Client: What surface does this minibinder cover?

Consultant: A patch of strands and loops, with nonpolar side chains among charged ones, on a neocarzinostatin family protein from Nocardioidaceae. Every structure and outcome here is computed, and none has been tested experimentally.

Client: The target sequence is: MRHISLAVALTAAAATAATVPLPAGAAPDTEVFVVSTQFWDGPSPVVAATGPFAGCTSVQELDGAQAIQTGPNSVLFVGTKELDCADGTVTIAYEATINTRSGRKTFGTWSVVDSTLDGVAFGGGRLTGDAARCELLPGAEGCILDTFTGSVGG

The starting binder is: MRRKTLPAEASDGDDVVITYFTVDADGNITPGEIPAYDPTLEDVENIALIILGRLPDAVEVVVEPKRRRR

Each trial edits the binder's template, the best design so far. What about R to M at position 2 with I to H at position 47?

Consultant: The binder's R2, in a loop, has no lasting contact, while its helix residue I47 rests on the target's T100 and G103. The pair is disfavored by the calculation. No reliable binding arrangement emerges; polar histidine may suit that spot poorly, though neither edit is isolated.

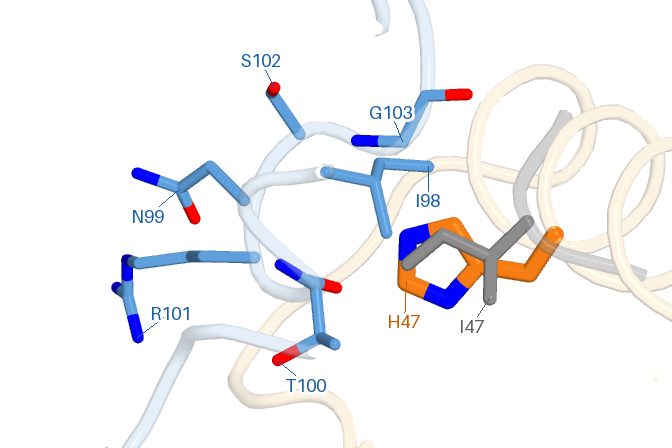
I to H at position 47 near target T100 and G103, with the old side chain gray, the new orange and target residues blue. Only one of the repeated predictions is pictured each time, with dashes for its possible hydrogen bonds; a bond that most other predictions lack is treated as absent in the text.

Client: And Y to A at position 20?

Consultant: This strand tyrosine only grazes the target's A67. The edit is expected to reduce affinity. The binder's placement becomes uncertain, which so faint a contact hardly explains; perhaps the ring supports the binder's fold.

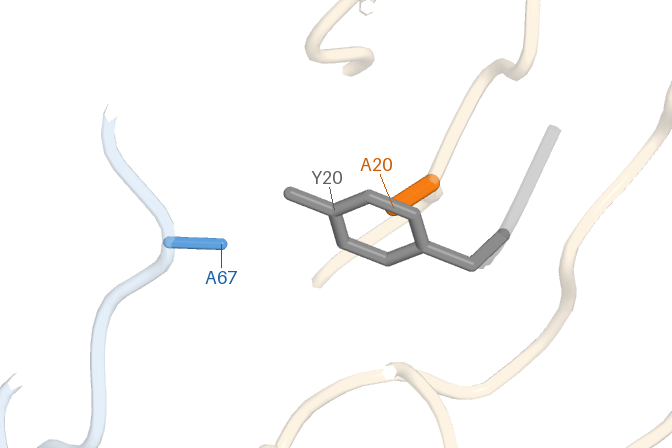
Y to A at position 20, with target A67.

Client: N to L at position 46, with P to Y at position 56?

Consultant: N46, on the helix, meets target G103 and R104; P56, in the following loop, meets target E61. The calculation disfavors the combination and finds no dependable fit. Losing a polar amide or a loop-stiffening proline could be responsible.

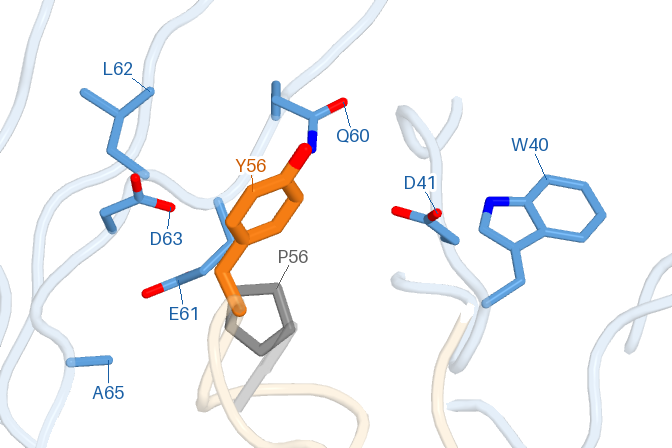
P to Y at position 56, with target W40, E61 and D63.

Client: L to W at position 52?

Consultant: This helix leucine has no regular target partner. Tryptophan is expected to reduce affinity. The complex is poorly defined, possibly because the large ring crowds the interface.

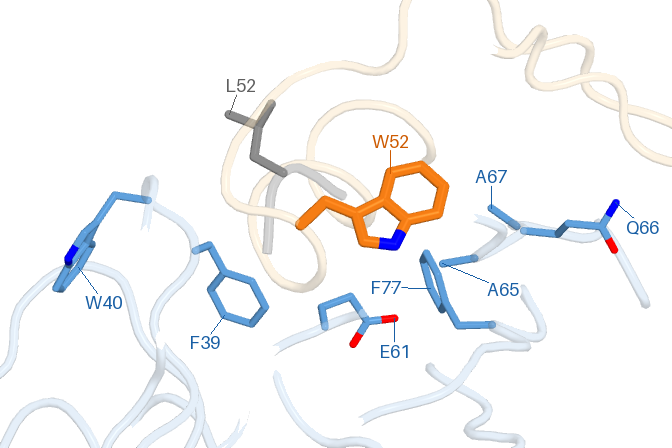
L to W at position 52, with target W40, Q66 and F77.

Client: I to A at position 47?

Consultant: On its own, this trims the side chain lying against target T100 and G103. It is disfavored by the calculation, with no convincing placement. Alanine probably supplies too little nonpolar surface.

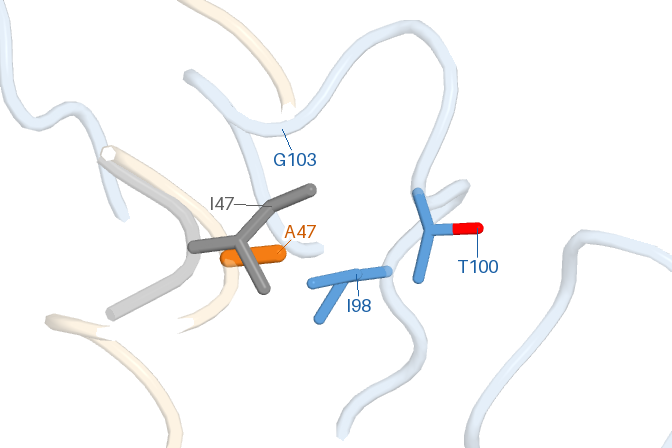
I to A at position 47, with target I98, T100 and G103.

Client: D to Y at position 43, plus L to I at position 49?

Consultant: Both are on the helix. D43 touches target S102 and hydrogen-bonds to the backbone of G103; L49 brushes target G142 and I144. Together the edits are expected to reduce affinity. The docking is uncertain, perhaps through loss of that bond, although either edit could contribute.

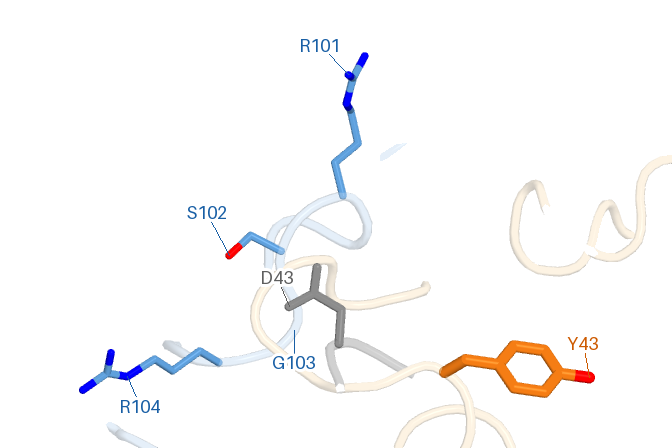
D to Y at position 43, overlaid on the earlier pose near target S102 and G103.

Client: P to M at position 56?

Consultant: This time the proline beside target E61 changes alone, and the calculation disfavors it. As in the tyrosine trial, no clear complex forms, suggesting that proline's rigidity helps shape the loop.

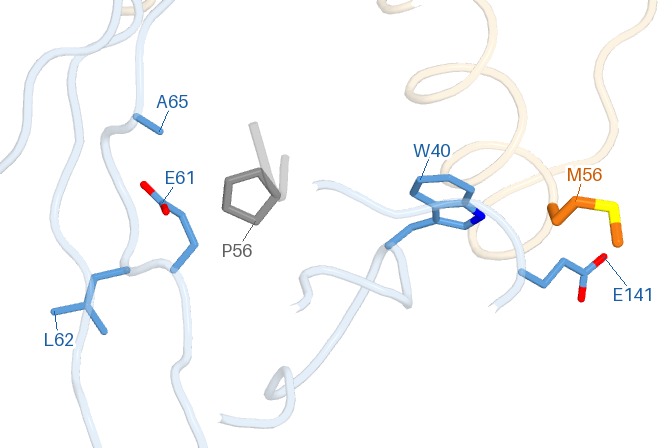
P to M at position 56, overlaid on the earlier pose near target E61 and L62.

Client: P to I at position 35?

Consultant: This strand proline leans on target Q69. Isoleucine is strongly favored by the calculation, and this design becomes the template. Its backbone now hydrogen-bonds to Q69, plausibly because isoleucine has the amide hydrogen that proline lacks and suits strands well. The binder's D38 gains a salt bridge with target R101, its D43 shifts from target S102 to R101, and its I47 loses target G103.

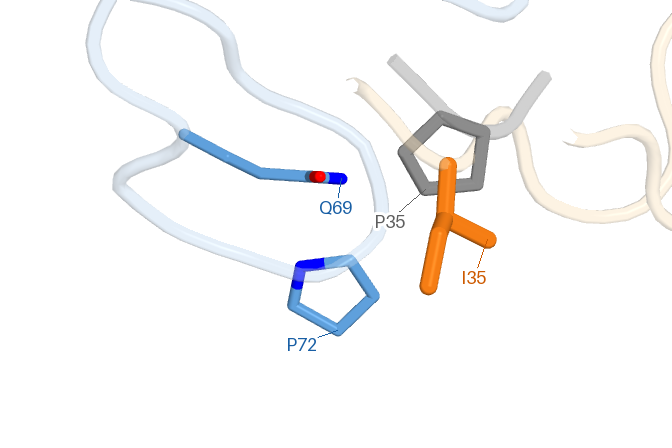
P to I at position 35, with target Q69 and P72.

Client: L to N at position 49, with L to Y at position 55?

Consultant: In this template L49 has no persistent contact, and the loop residue L55 lies against target A65 and Q66. A large reduction in affinity is expected. No trustworthy arrangement appears; asparagine might weaken the helix, or tyrosine might be too bulky.

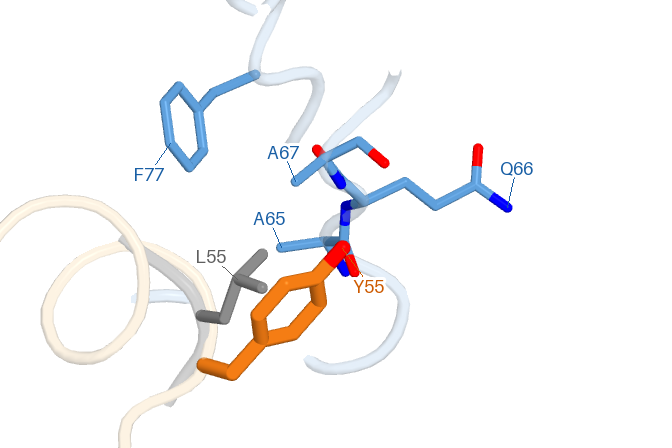
L to Y at position 55, overlaid on the earlier pose near target A65 and Q66.

Client: I to F at position 51, with R to E at position 54?

Consultant: Both helix residues touch target F77. R54 also contacts target I144, hydrogen-bonds to T106 and forms a salt bridge with D146, despite the positive K81 nearby. The pair is heavily disfavored by the calculation. Placement is unresolved. Glutamate would probably repel D146, but phenylalanine could also crowd F77.

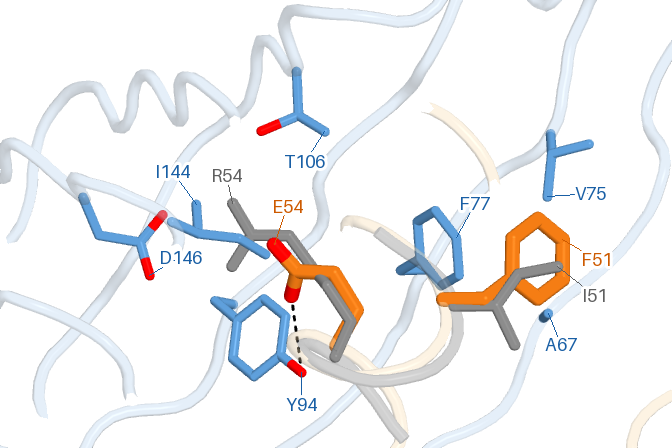
R to E at position 54 and I to F at position 51, with target F77, T106 and D146.

Client: D to L at position 43?

Consultant: The aspartate now touches target R101 and still bonds to the G103 backbone. Leucine is expected to reduce affinity sharply, leaving no credible fit. Alongside the tyrosine trial, this suggests a need for a small polar side chain.

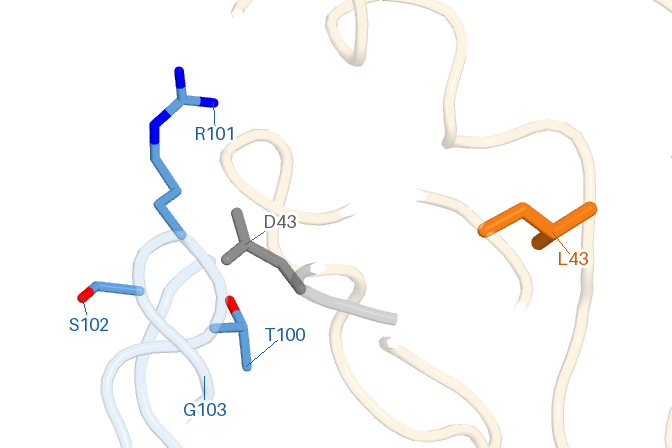
D to L at position 43, overlaid on the earlier pose near target R101 and G103.

Client: Y to D at position 20, with L to I at position 49?

Consultant: Y20 skims target A67, and L49 has no stable partner. The calculation strongly disfavors this pair. The binder finds no settled position, and the contacts don't explain why. Both replacements of Y20 remove its ring, but isoleucine's role is never isolated.

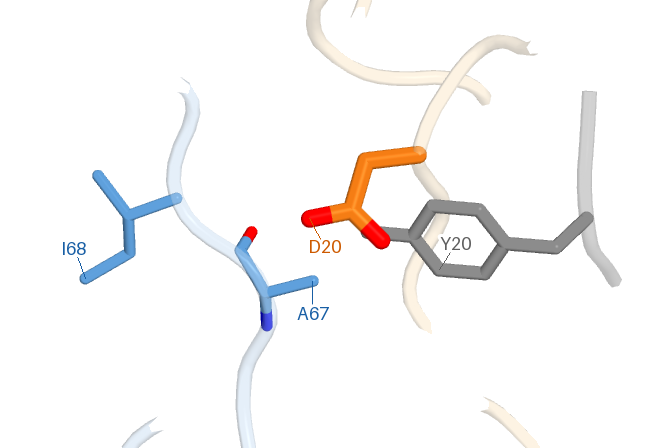
Y to D at position 20, overlaid on the earlier pose near target A67 and I68.

Client: R to Q at position 54, with D to S at position 57?

Consultant: R54 holds target T106 and D146, while the loop residue D57 sits near the target's similarly negative D63. These edits are expected to reduce affinity greatly. The complex is ill-defined. Losing the salt bridge may outweigh any relief of repulsion, though the edits' effects can't be separated.

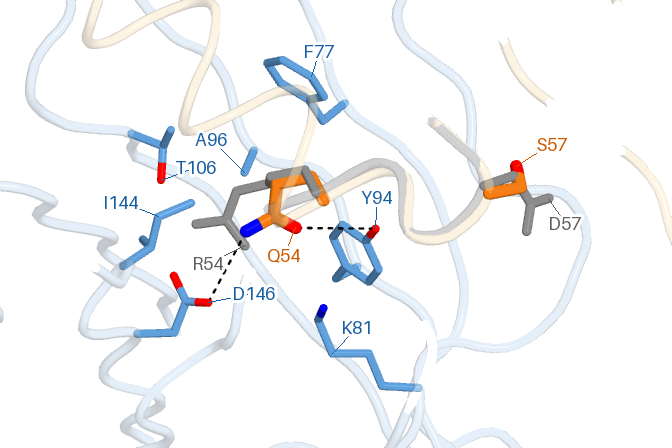
R to Q at position 54 and D to S at position 57, with target K81, T106 and D146.

Client: I to M at position 50, with L to D at position 55?

Consultant: I50, on the helix, nestles among target F77, I98, T106, A131 and I144; L55 touches target A65 and Q66. Expected affinity is about unchanged, so the template stays. M50 keeps those partners except A131, D55 meets target G64, and the binder's I34 picks up target A67 and Q69. Flexible, nonpolar methionine seems an adequate substitute, although the edits could offset each other.

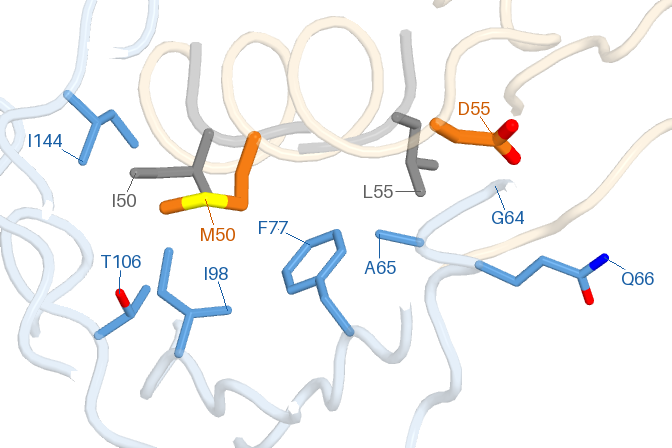
I to M at position 50 and L to D at position 55, with target G64, F77 and I98.

Client: A to E at position 36?

Consultant: This strand alanine only just reaches target T100. Glutamate is strongly disfavored by the calculation. No dependable complex results, perhaps because a long, charged side chain cannot be accommodated there.

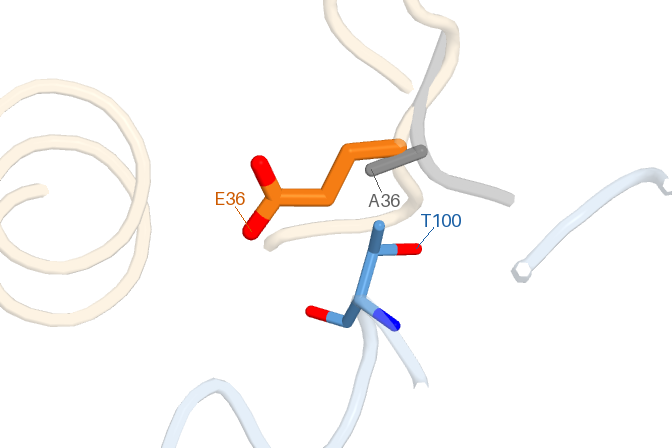
A to E at position 36, with target T100.

Client: I to V at position 47?

Consultant: In this template I47 contacts target T100. The calculation is essentially neutral on valine, which isn't carried forward. V47 touches target I98 and T100, and the binder's L49 reaches target E141. Unlike alanine or histidine, valine keeps a branched nonpolar shape, which may be what matters.

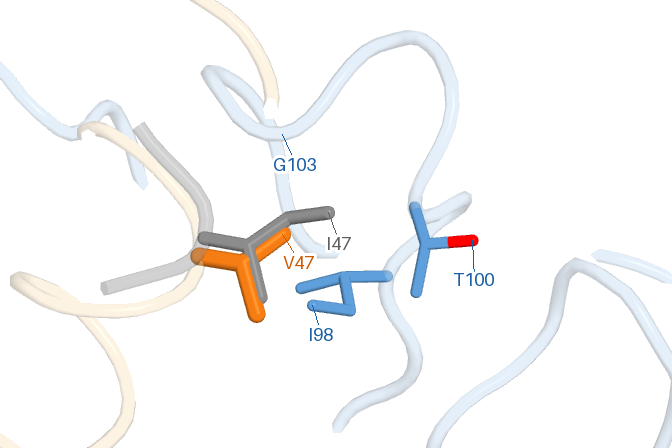
I to V at position 47, with target I98, T100 and G103.

Client: Y to W at position 37?

Consultant: This loop tyrosine rests on target P72, with a backbone hydrogen bond to target R101. Tryptophan is expected to reduce affinity. It retains both interactions, so the contacts leave the decline unexplained.

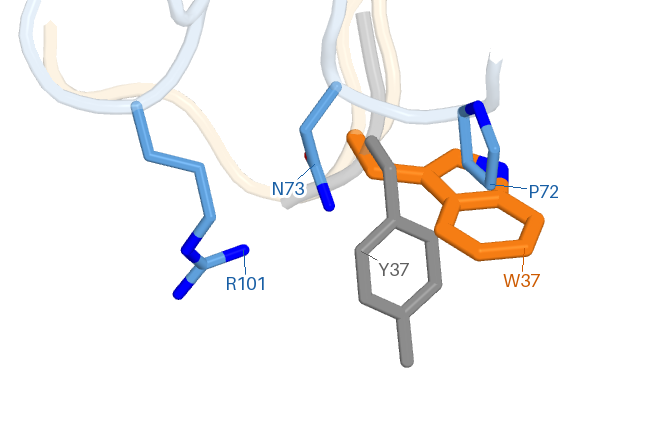
Y to W at position 37, with target P72, N73 and R101.

Client: I to F at position 50, with G to T at position 53?

Consultant: I50 occupies the patch around target F77 and I98, while G53, also helical, scarcely reaches target Q38 and I144. The pair is favored by the calculation and becomes the template. F50 keeps its predecessor's partners and adds target R104, K105, G129 and D130. T53 settles against target Q38, W40, C143 and I144. The binder's N46 and L49 gain target A131, and its D43 returns from target R101 to S102. Both larger side chains probably fill spare room, but neither can be credited alone.

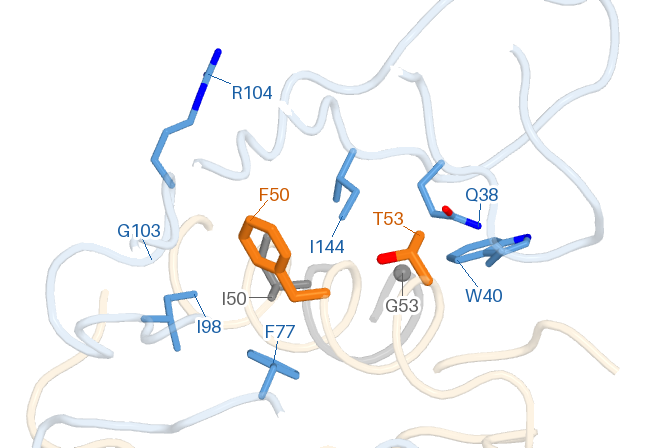
I to F at position 50 and G to T at position 53, with target Q38, W40, F77 and I144.

Client: Which design is best overall?

Consultant: That one, carrying I35, F50 and T53. Its interface is confidently modelled, and it is expected to enhance affinity greatly over the start.

Its sequence is: MRRKTLPAEASDGDDVVITYFTVDADGNITPGEIIAYDPTLEDVENIALFILTRLPDAVEVVVEPKRRRR

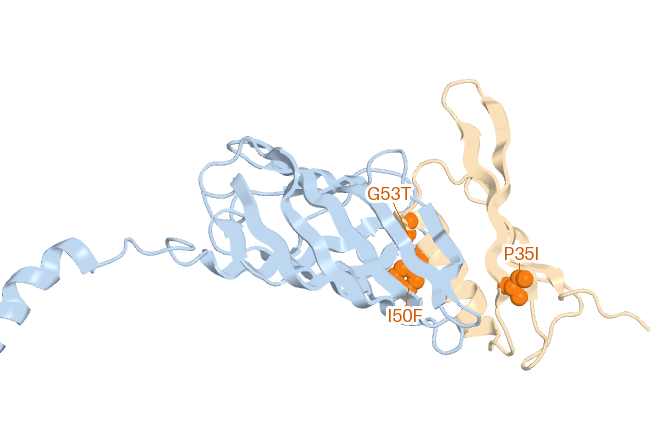
The final complex, with the target pale blue, the binder pale orange and the changed side chains as orange spheres.

Client: What does this target want from a binder?

Consultant: The predictions favor a nonpolar helix face over target F77, I98 and I144: phenylalanine at binder position 50 paired with threonine at 53, isoleucine or valine at 47, and I51 alongside. Polar anchors flank it, with the binder's D43 bonding to target G103, and its R54 to target T106 and D146. At binder position 35, they favor a residue whose backbone can bond to target Q69.

They argue for keeping the binder's Y20, Y37 and P56, and for avoiding glutamate at 36, leucine at 43, alanine at 47 and tryptophan at 52. Removing the positive charge at 54 also looks risky, though that evidence comes only from paired edits.